Student: How does a binder grip a site that sets exposed aromatic rings beside both acidic and basic side chains? The target is a bacteriocin immunity protein from Pseudomonadota, and the binder is a nanobody.

Target: MTRDELVALVARICNGEDTEDHALLRQAQDATPNGEISDLIYWSKRPMTPEEIVDEALKRGEEWRRIQL

Starting nanobody: QVQLQESGGGLVQAGGSLRLSCAASERDSFFLGMGWFRQGPGKEREFAAAISESGRYTYYADSVKGRFTISRDNDKNTVYLQMNSLKPDDTAVYYCAAEKDPSRPRELREEEVDYWGQGTQVTVSS

In silico complex, binder last:
């Protein structure tokens, strides 16, 4: 999944298009391992754009992998 | 079905501390948030504290800010509420709460809660 595709996916979630089973969120989580993307979508204390959410989730995943080393 | 089990309630003097625990019966990534509500004598159940799925984000009611700390241990599927500087007004039944489908933006209302614990009594004497 490209970054642009992931941004579009997150935008759909933010627009309320996800299912009760969280099918779109699961795809976003799978694309951003250890990125805490559900936290960024639902819990951030400031409004975040889909682009900001994706970029932060990717950054957190990178940080997590560096710690495991 | 998911079950939430609280522990740690009891009787304590004003100024004292208690730590509540809430264990979930399943390791469940469907919980996008967990938290605590409380109901004092003759009052409506009100929000106290909430914590995000990873534990990075925490929210508190104004009445408990600076005195209560919510945390979680995801390896144990357990959420904690550390309650310090307790006051008689903190006397309540404390309920653990879990959400599968939080609103965006977060509203932290009991209507958003999908699963409730049975509650644990906290009594603060003067």
């Amino acid at each position: 999944m490209t970054r642009d595709e992931l941004v579009a996916l997150v935008a759909r979630i933010c627009n309320g298009e996800d299912t009760e089973d969280h099918a779109l969120l699961r795809q976003a989580q799978d694309a951003t391992p250890n990125g805490e993307i559900s936290d960024l979508i639902y819990w951030s204390k400031r409004p975040m754009t889909p682009e900001e959410i994706v970029d932060e989730a990717l950054k957190r995943g990178e940080e997590w992998r560096r710690i495991q080393l | 079905q998911v079950q939430l089990q609280e522990s740690g309630g009891g009787l304590v003097q004003a100024g004292g501390s208690l730590r509540l625990s809430c264990a979930a019966s399943e390791r469940d990534s469907f919980f996008l948030g967990m938290g605590w509500f409380r109901q004092g004598p003759g009052k409506e159940r009100e929000f106290a504290a909430a914590i995000s799925e990873s534990g990075r984000y925490t929210y508190y009611a104004d009445s408990v800010k600076g005195r209560f700390t919510i945390s979680r241990d995801n390896d144990k599927n357990t959420v904690y509420l550390q309650m310090n500087s307790l006051k008689p007004d903190d006397t309540a039944v404390y309920y653990c709460a879990a959400e599968k489908d939080p609103s965006r933006p977060r509203e932290l209302r009991e209507e958003e809660v999908d699963y409730w614990g049975q509650g644990t009594q906290v009594t603060v004497s003067s």

Tutor: It has to cover the rings without stranding polar groups. The structures and outcomes here are all computed, with nothing measured, and numbering runs sequentially along each chain. At the start, the nanobody's CDR2 loop lies over target Asp39 and Trp43, while CDR1 and CDR3 reach target His22 and Tyr42. Each variant is compared with the parent, the best design so far.

Student: Take A50F+P102I. Binder Ala50 rests against target Trp43, and Pro102 against target Tyr42.

Tutor: It ranks far worse, and no reliable pose emerges. Phenylalanine may crowd the tryptophan, or losing proline may loosen CDR3.

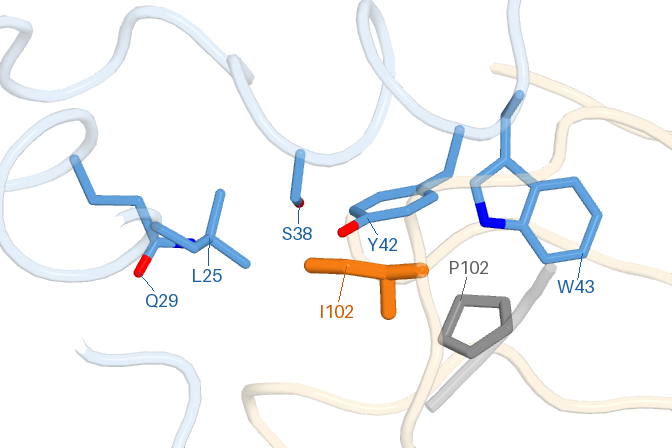
P102I laid onto the parent's pose near target Tyr42 and Trp43, with the old side chain gray, the new one orange and target residues blue. Here and below, any dashes link polar atoms that lie close in one sampled model; only those that persist from model to model count as bonds in the text.

Student: What about L32K+D101E? Binder Leu32 touches target Leu25 and Tyr42, with a backbone hydrogen bond to Trp43. Binder Asp101 touches target His22.

Tutor: The pair is predicted to impair binding severely, leaving the pose uncertain. Putting lysine's charge among hydrophobic neighbors is a plausible cost, though the longer acid could contribute.

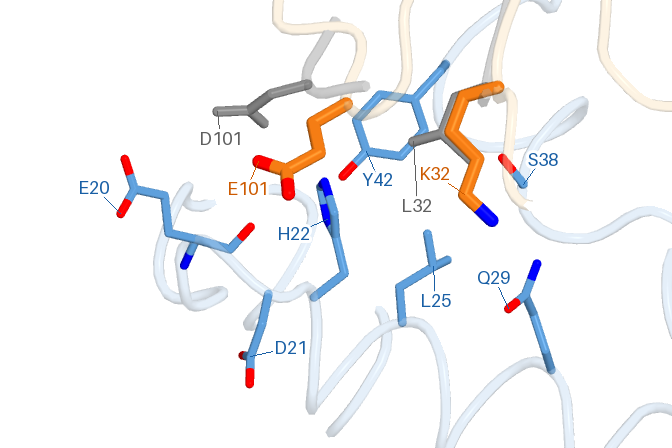
L32K+D101E near target His22, Leu25 and Tyr42.

Student: And S52K+S103N+R104S? Binder Ser52 hydrogen-bonds to target Asp39 and touches Trp43. Binder Ser103 grazes target Tyr42, while Arg104 lies against target Cys14, Ile41 and Tyr42 and bonds to the backbone of Ile41 and Met48.

Tutor: This ranks much worse, with no dependable pose. Lysine could complement the aspartate's charge but may not fit in serine's space, and shortening Arg104 probably sacrifices its contacts.

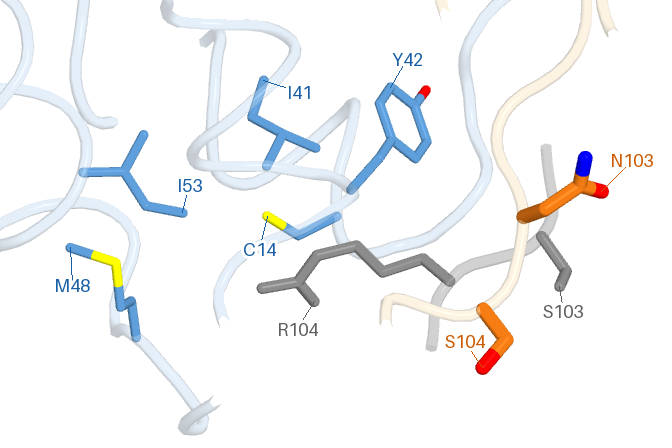
R104S and S103N laid onto the parent's pose near target Cys14, Ile41 and Tyr42.

Student: Consider S54Y+D101Q. Binder Ser54 touches target Glu36 and bonds to Asp39 through both side chain and backbone. Binder Asp101 sits against target His22.

Tutor: This is predicted to improve binding, and it becomes the parent. Tyr54 gives up the side-chain bond to target Asp39 but keeps the backbone one, lies against Glu36 and Asp39, and hydrogen-bonds to target Gln29. Gln101 still touches His22. Binder Gly55 and Arg56 gain backbone bonds to Asp39, although binder Thr58 loses its bond to target Lys45. A better-seated CDR2 may explain the gain, but neither mutation is isolated.

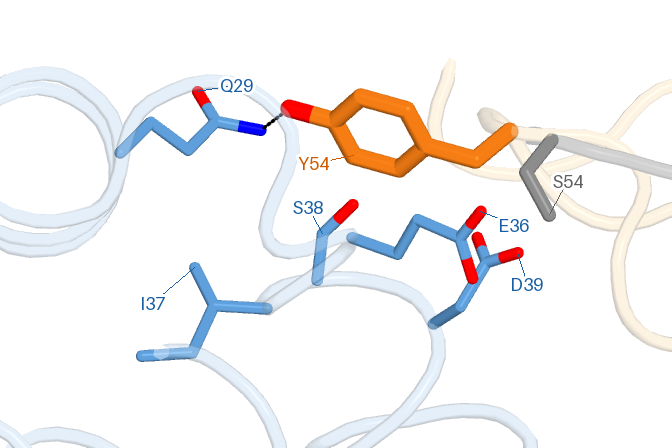
S54Y beside target Gln29, Glu36 and Asp39.

Student: How does S52N+Q101L fare? Binder Ser52 bonds to target Asp39 and nestles against it and Trp43. Binder Gln101 touches target His22.

Tutor: It ranks far below the parent, without a credible pose. Asparagine can hydrogen-bond too, but its extra bulk may spoil the geometry. Leucine's share is unknown.

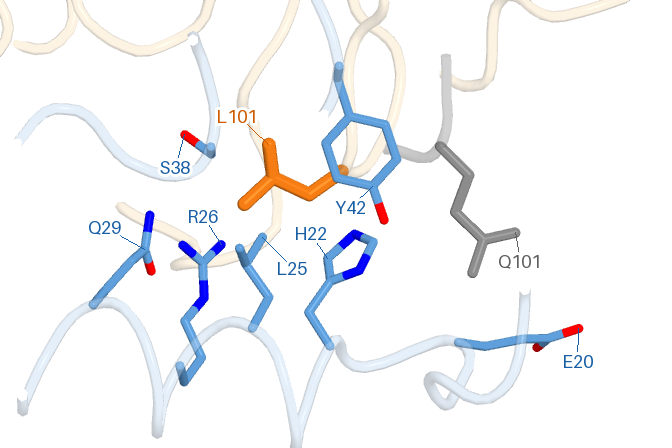
Q101L laid onto the parent's pose near target His22 and Leu25.

Student: Now I51F+S52N+E107Y. Binder Ile51 only brushes target Trp43, Ser52 bonds to target Asp39, and Glu107 has no lasting contact.

Tutor: The set is predicted to be very harmful, and the pose is unresolved. The recurrence of S52N casts suspicion on it, though either new ring could disturb its own loop.

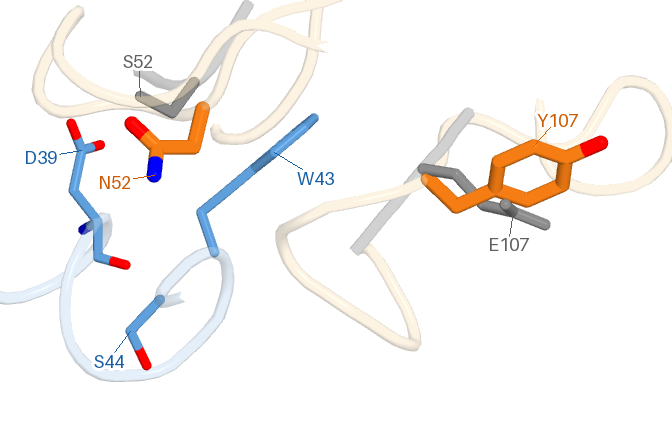
S52N and E107Y laid onto the parent's pose, with target Asp39, Trp43 and Ser44.

Student: What of I51M+S52V, at those same two binder positions by target Asp39 and Trp43?

Tutor: It ranks far worse, again with no trustworthy pose. Valine is fairly small but has no hydroxyl to offer the aspartate, which may be the trouble.

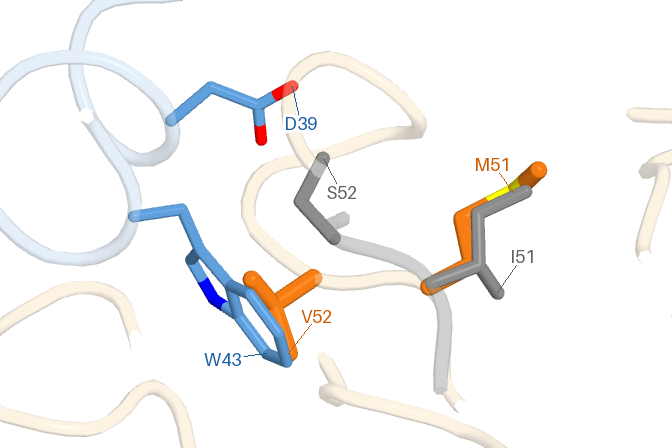
I51M+S52V laid onto the parent's pose beside target Asp39 and Trp43.

Student: Then L32Y+Y57R. Binder Leu32 touches target His22, Leu25 and Tyr42, and binder Tyr57 covers target Asp39, Trp43 and Ser44.

Tutor: These are predicted to impair binding greatly, and no clear pose forms. Tyrosine may be too large for position 32, while arginine at 57 replaces a flat ring with a flexible charge near target Arg60.

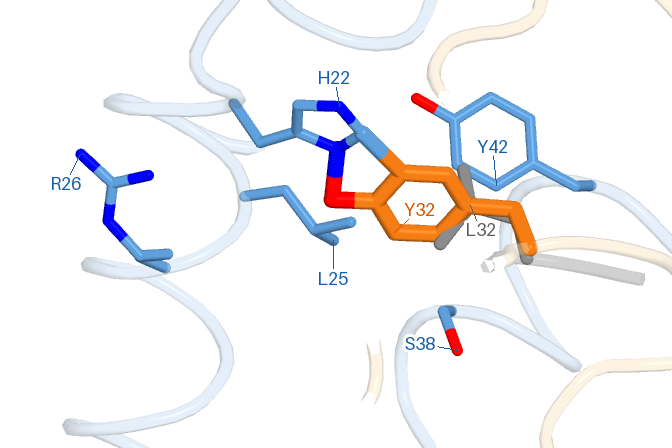
L32Y among target His22, Leu25 and Tyr42.

Student: What happens with F31L+Y54Q? Binder Phe31 has no stable contact. Binder Tyr54 bonds to target Gln29 and lies against Glu36 and Asp39.

Tutor: The variant ranks worse. Gln54 keeps the packing and the backbone bond to Asp39 but loses Gln29, and binder Glu53 now sits near Asp39's like charge. That suggests tyrosine's reach matters, although Leu31, still without a steady contact, could act indirectly.

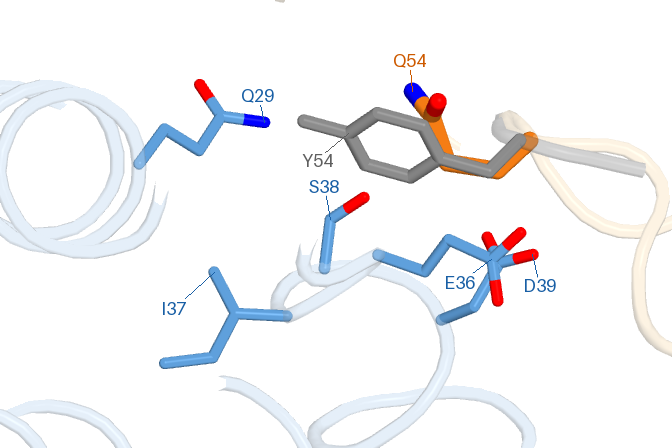
Y54Q beside target Gln29, Glu36 and Asp39.

Student: Try L32N+R56Q. Binder Leu32 sits among target His22, Leu25 and Tyr42. Binder Arg56 makes a salt bridge with target Glu36 and touches Asp39 and the like-charged Arg60.

Tutor: It ranks much worse. Asn32 retains the backbone bond to target Trp43 but none of the packing. Gln56 trades the salt bridge for a hydrogen bond, and binder Ser52 and Gly55 each lose a contact with Asp39. Any relief from repulsion by Arg60 seems outweighed.

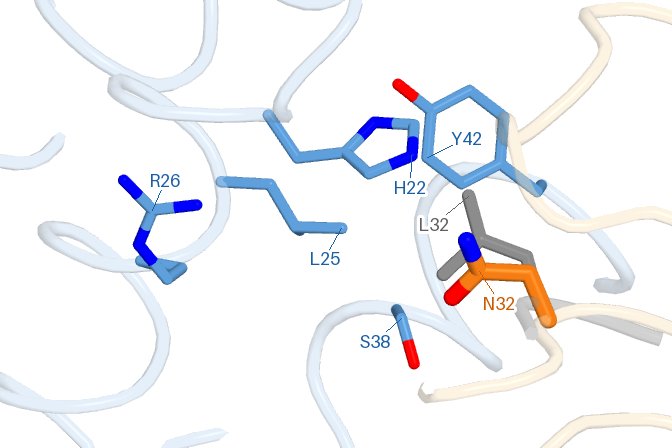
L32N near target His22, Leu25 and Tyr42.

Student: And F30S+S52N? Binder Phe30 leans on target Asp21 and Arg26, while Ser52 holds target Asp39.

Tutor: The combination is predicted to be highly harmful, with no settled pose. S52N has now fared badly with three different sets of partners, although removing the ring at 30 may also cost packing.

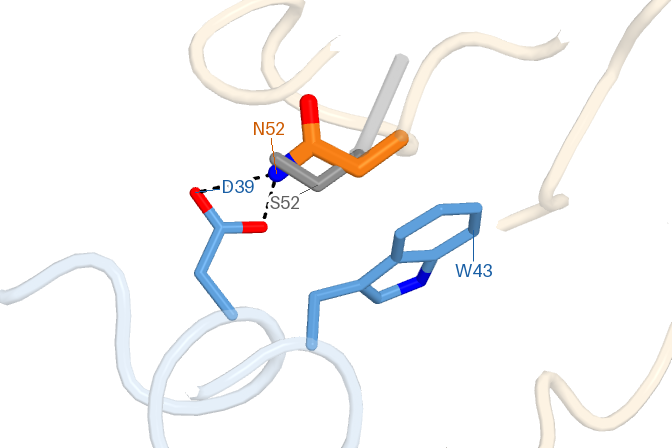
S52N beside target Asp39 and Trp43.

Student: How about L32I+K100Y+R106H? Binder Leu32 touches target His22, Leu25 and Tyr42. Binder Lys100 makes a backbone bond to target His22, and Arg106 skims target Lys45.

Tutor: This ranks far better and is the new parent. Ile32 keeps all of leucine's contacts, including the backbone bond to target Trp43, while Tyr100 and His106 make no consistent contact. The contacts don't explain so large a gain. Isoleucine may fit more snugly, or the CDR3 mutations may favor a useful loop shape.

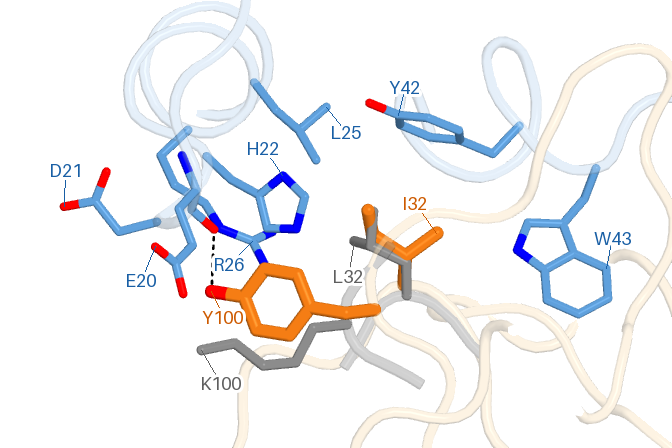
L32I and K100Y near target His22, Leu25, Tyr42 and Trp43.

Student: Take F30L+S52A+Y57F. Binder Phe30 now makes a backbone bond to target Arg26, Ser52 bonds to target Asp39, and Tyr57 covers target Asp39, Trp43 and Ser44.

Tutor: They are predicted to impair binding sharply, and the pose becomes unreliable. Alanine cannot be too bulky, so if position 52 is responsible, the missing hydroxyl is the likely cause. Position 57 loses a hydroxyl too.

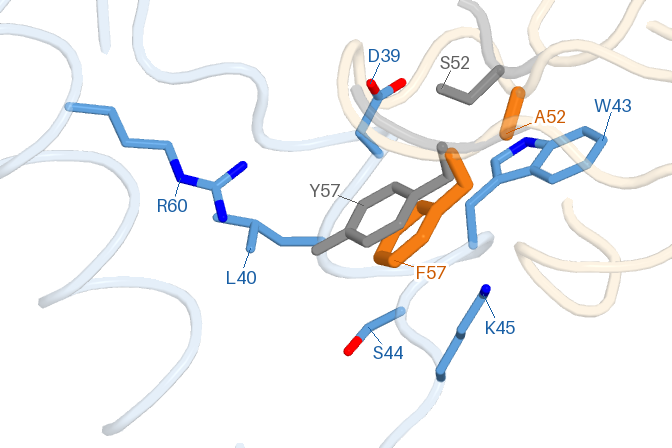
Y57F and S52A laid onto the parent's pose near target Asp39, Trp43 and Ser44.

Student: What about Y59T+R104K? Binder Tyr59 lies on target Trp43 and Lys45 and bonds to Trp43's backbone. Binder Arg104 has no steady contact in this parent.

Tutor: The pair is predicted to be harmless, ranking about level, and the parent stays. Thr59 only grazes target Trp43, and Lys104 only grazes target Tyr42. Tyr59's contacts therefore look dispensable, unless lysine compensates.

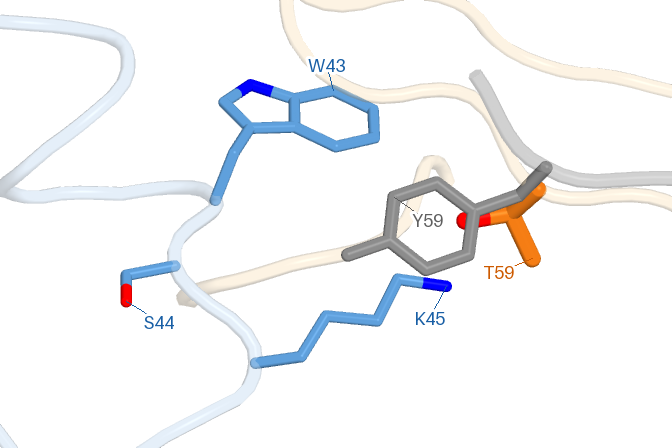
Y59T beside target Trp43, Ser44 and Lys45.

Student: Now G55A+Y100Q. Binder Gly55 lightly touches target Asp39, and Tyr100 has no persistent partner.

Tutor: It ranks far worse, even though Gln100 gains a backbone bond to target His22 and binder Arg104 reaches target Cys14. Ala55 still just brushes Asp39. The contacts give no explanation. Perhaps the turn needs glycine's backbone freedom, or Tyr100 supports CDR3.

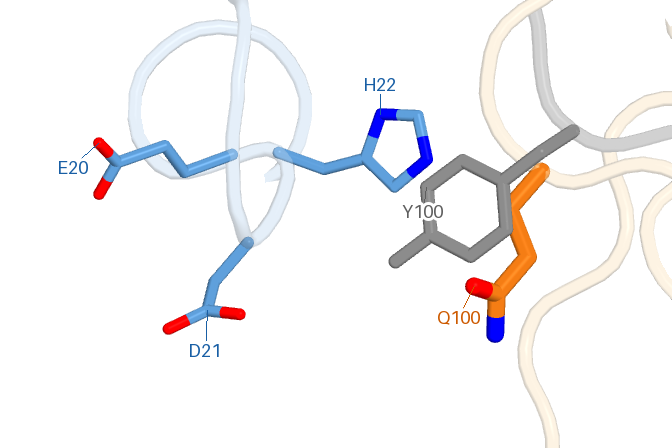
Y100Q near target Glu20, Asp21 and His22.

Student: And S52K+R56Y? Binder Ser52 bonds to target Asp39, and Arg56 pairs with target Glu36.

Tutor: These are predicted to be severely harmful, with no convincing pose. Lysine probably crowds the serine's site, and tyrosine cannot form the salt bridge.

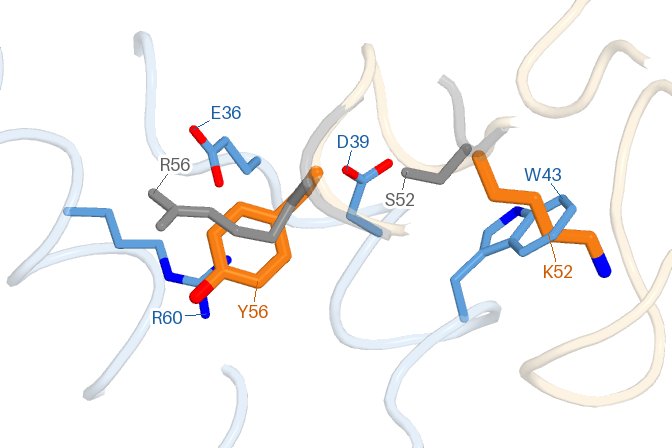
S52K+R56Y laid onto the parent's pose near target Glu36, Asp39 and Trp43.

Student: Consider A50S+E53M+G55K. Binder Ala50 touches target Trp43, and Gly55 grazes target Asp39. Binder Glu53 forms a salt bridge with target Arg26 and hydrogen bonds with Gln29 and Ser38.

Tutor: This ranks much worse. Ser50 still touches Trp43 and Lys55 scarcely meets Asp39, while Met53 keeps only a backbone bond to Asp39. Binder Ile32 loses target Leu25, and binder Ser52 and Arg56 stop packing against Asp39. Losing glutamate's polar network is a likely cause, though glycine is gone as well.

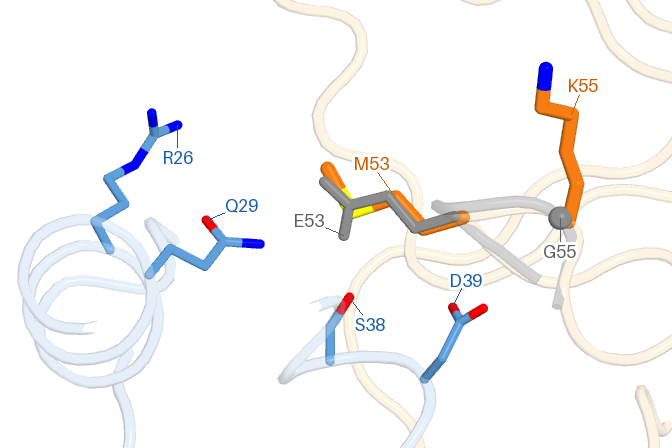
E53M and G55K near target Arg26, Gln29, Ser38 and Asp39.

Student: What of Y54F+G55Q? Binder Tyr54 bonds to target Gln29 and lies against Glu36 and Asp39, which binder Gly55 just touches.

Tutor: The pair is predicted to impair binding heavily, with no reliable pose. Phenylalanine lacks a hydroxyl for Gln29, but the Gln54 variant also lost that bond and suffered less. That points tentatively to Gly55, whose replacements all appear in far worse variants.

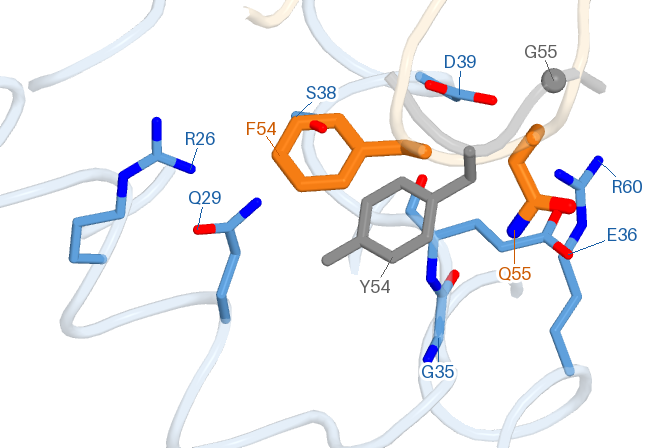
Y54F+G55Q laid onto the parent's pose near target Gln29, Glu36 and Asp39.

Student: Which design is best overall?

Tutor: The one carrying L32I+S54Y+K100Y+D101Q+R106H. It ranks far better than the start, and its predicted interface is confident.

Final nanobody: QVQLQESGGGLVQAGGSLRLSCAASERDSFFIGMGWFRQGPGKEREFAAAISEYGRYTYYADSVKGRFTISRDNDKNTVYLQMNSLKPDDTAVYYCAAEYQPSRPHELREEEVDYWGQGTQVTVSS

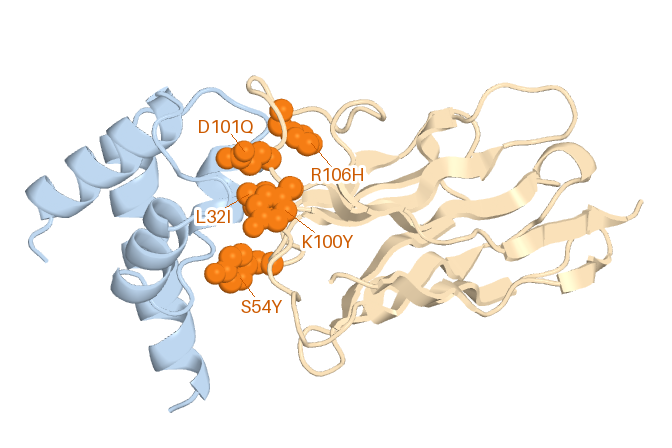
The final complex, with the target pale blue, the binder pale orange and side chains that differ from the start as orange spheres.

Student: So what does this target want from a binder?

Tutor: The predictions favor a close-fitting CDR2 around target Asp39 and Trp43, with a small hydroxyl at binder position 52 and glycine at 55. Around those, they favor glutamate at 53 for target Arg26, Gln29 and Ser38, tyrosine at 54 reaching Gln29, and arginine at 56 for target Glu36. Binder Ala50, Tyr57 and Pro102 cover Trp43, while position 32 suits a branched aliphatic side chain against target His22, Leu25 and Tyr42. Binder Gln101, Tyr100 and His106 belong to the favored combination, though their roles are unclear, and positions 59 and 104 appear tolerant.

The predictions argue against replacing binder Ser52 or Gly55, putting polar or bulky residues at 32, and giving up the salt bridges at 53 and 56. Because every variant combines mutations, each of these preferences remains an inference.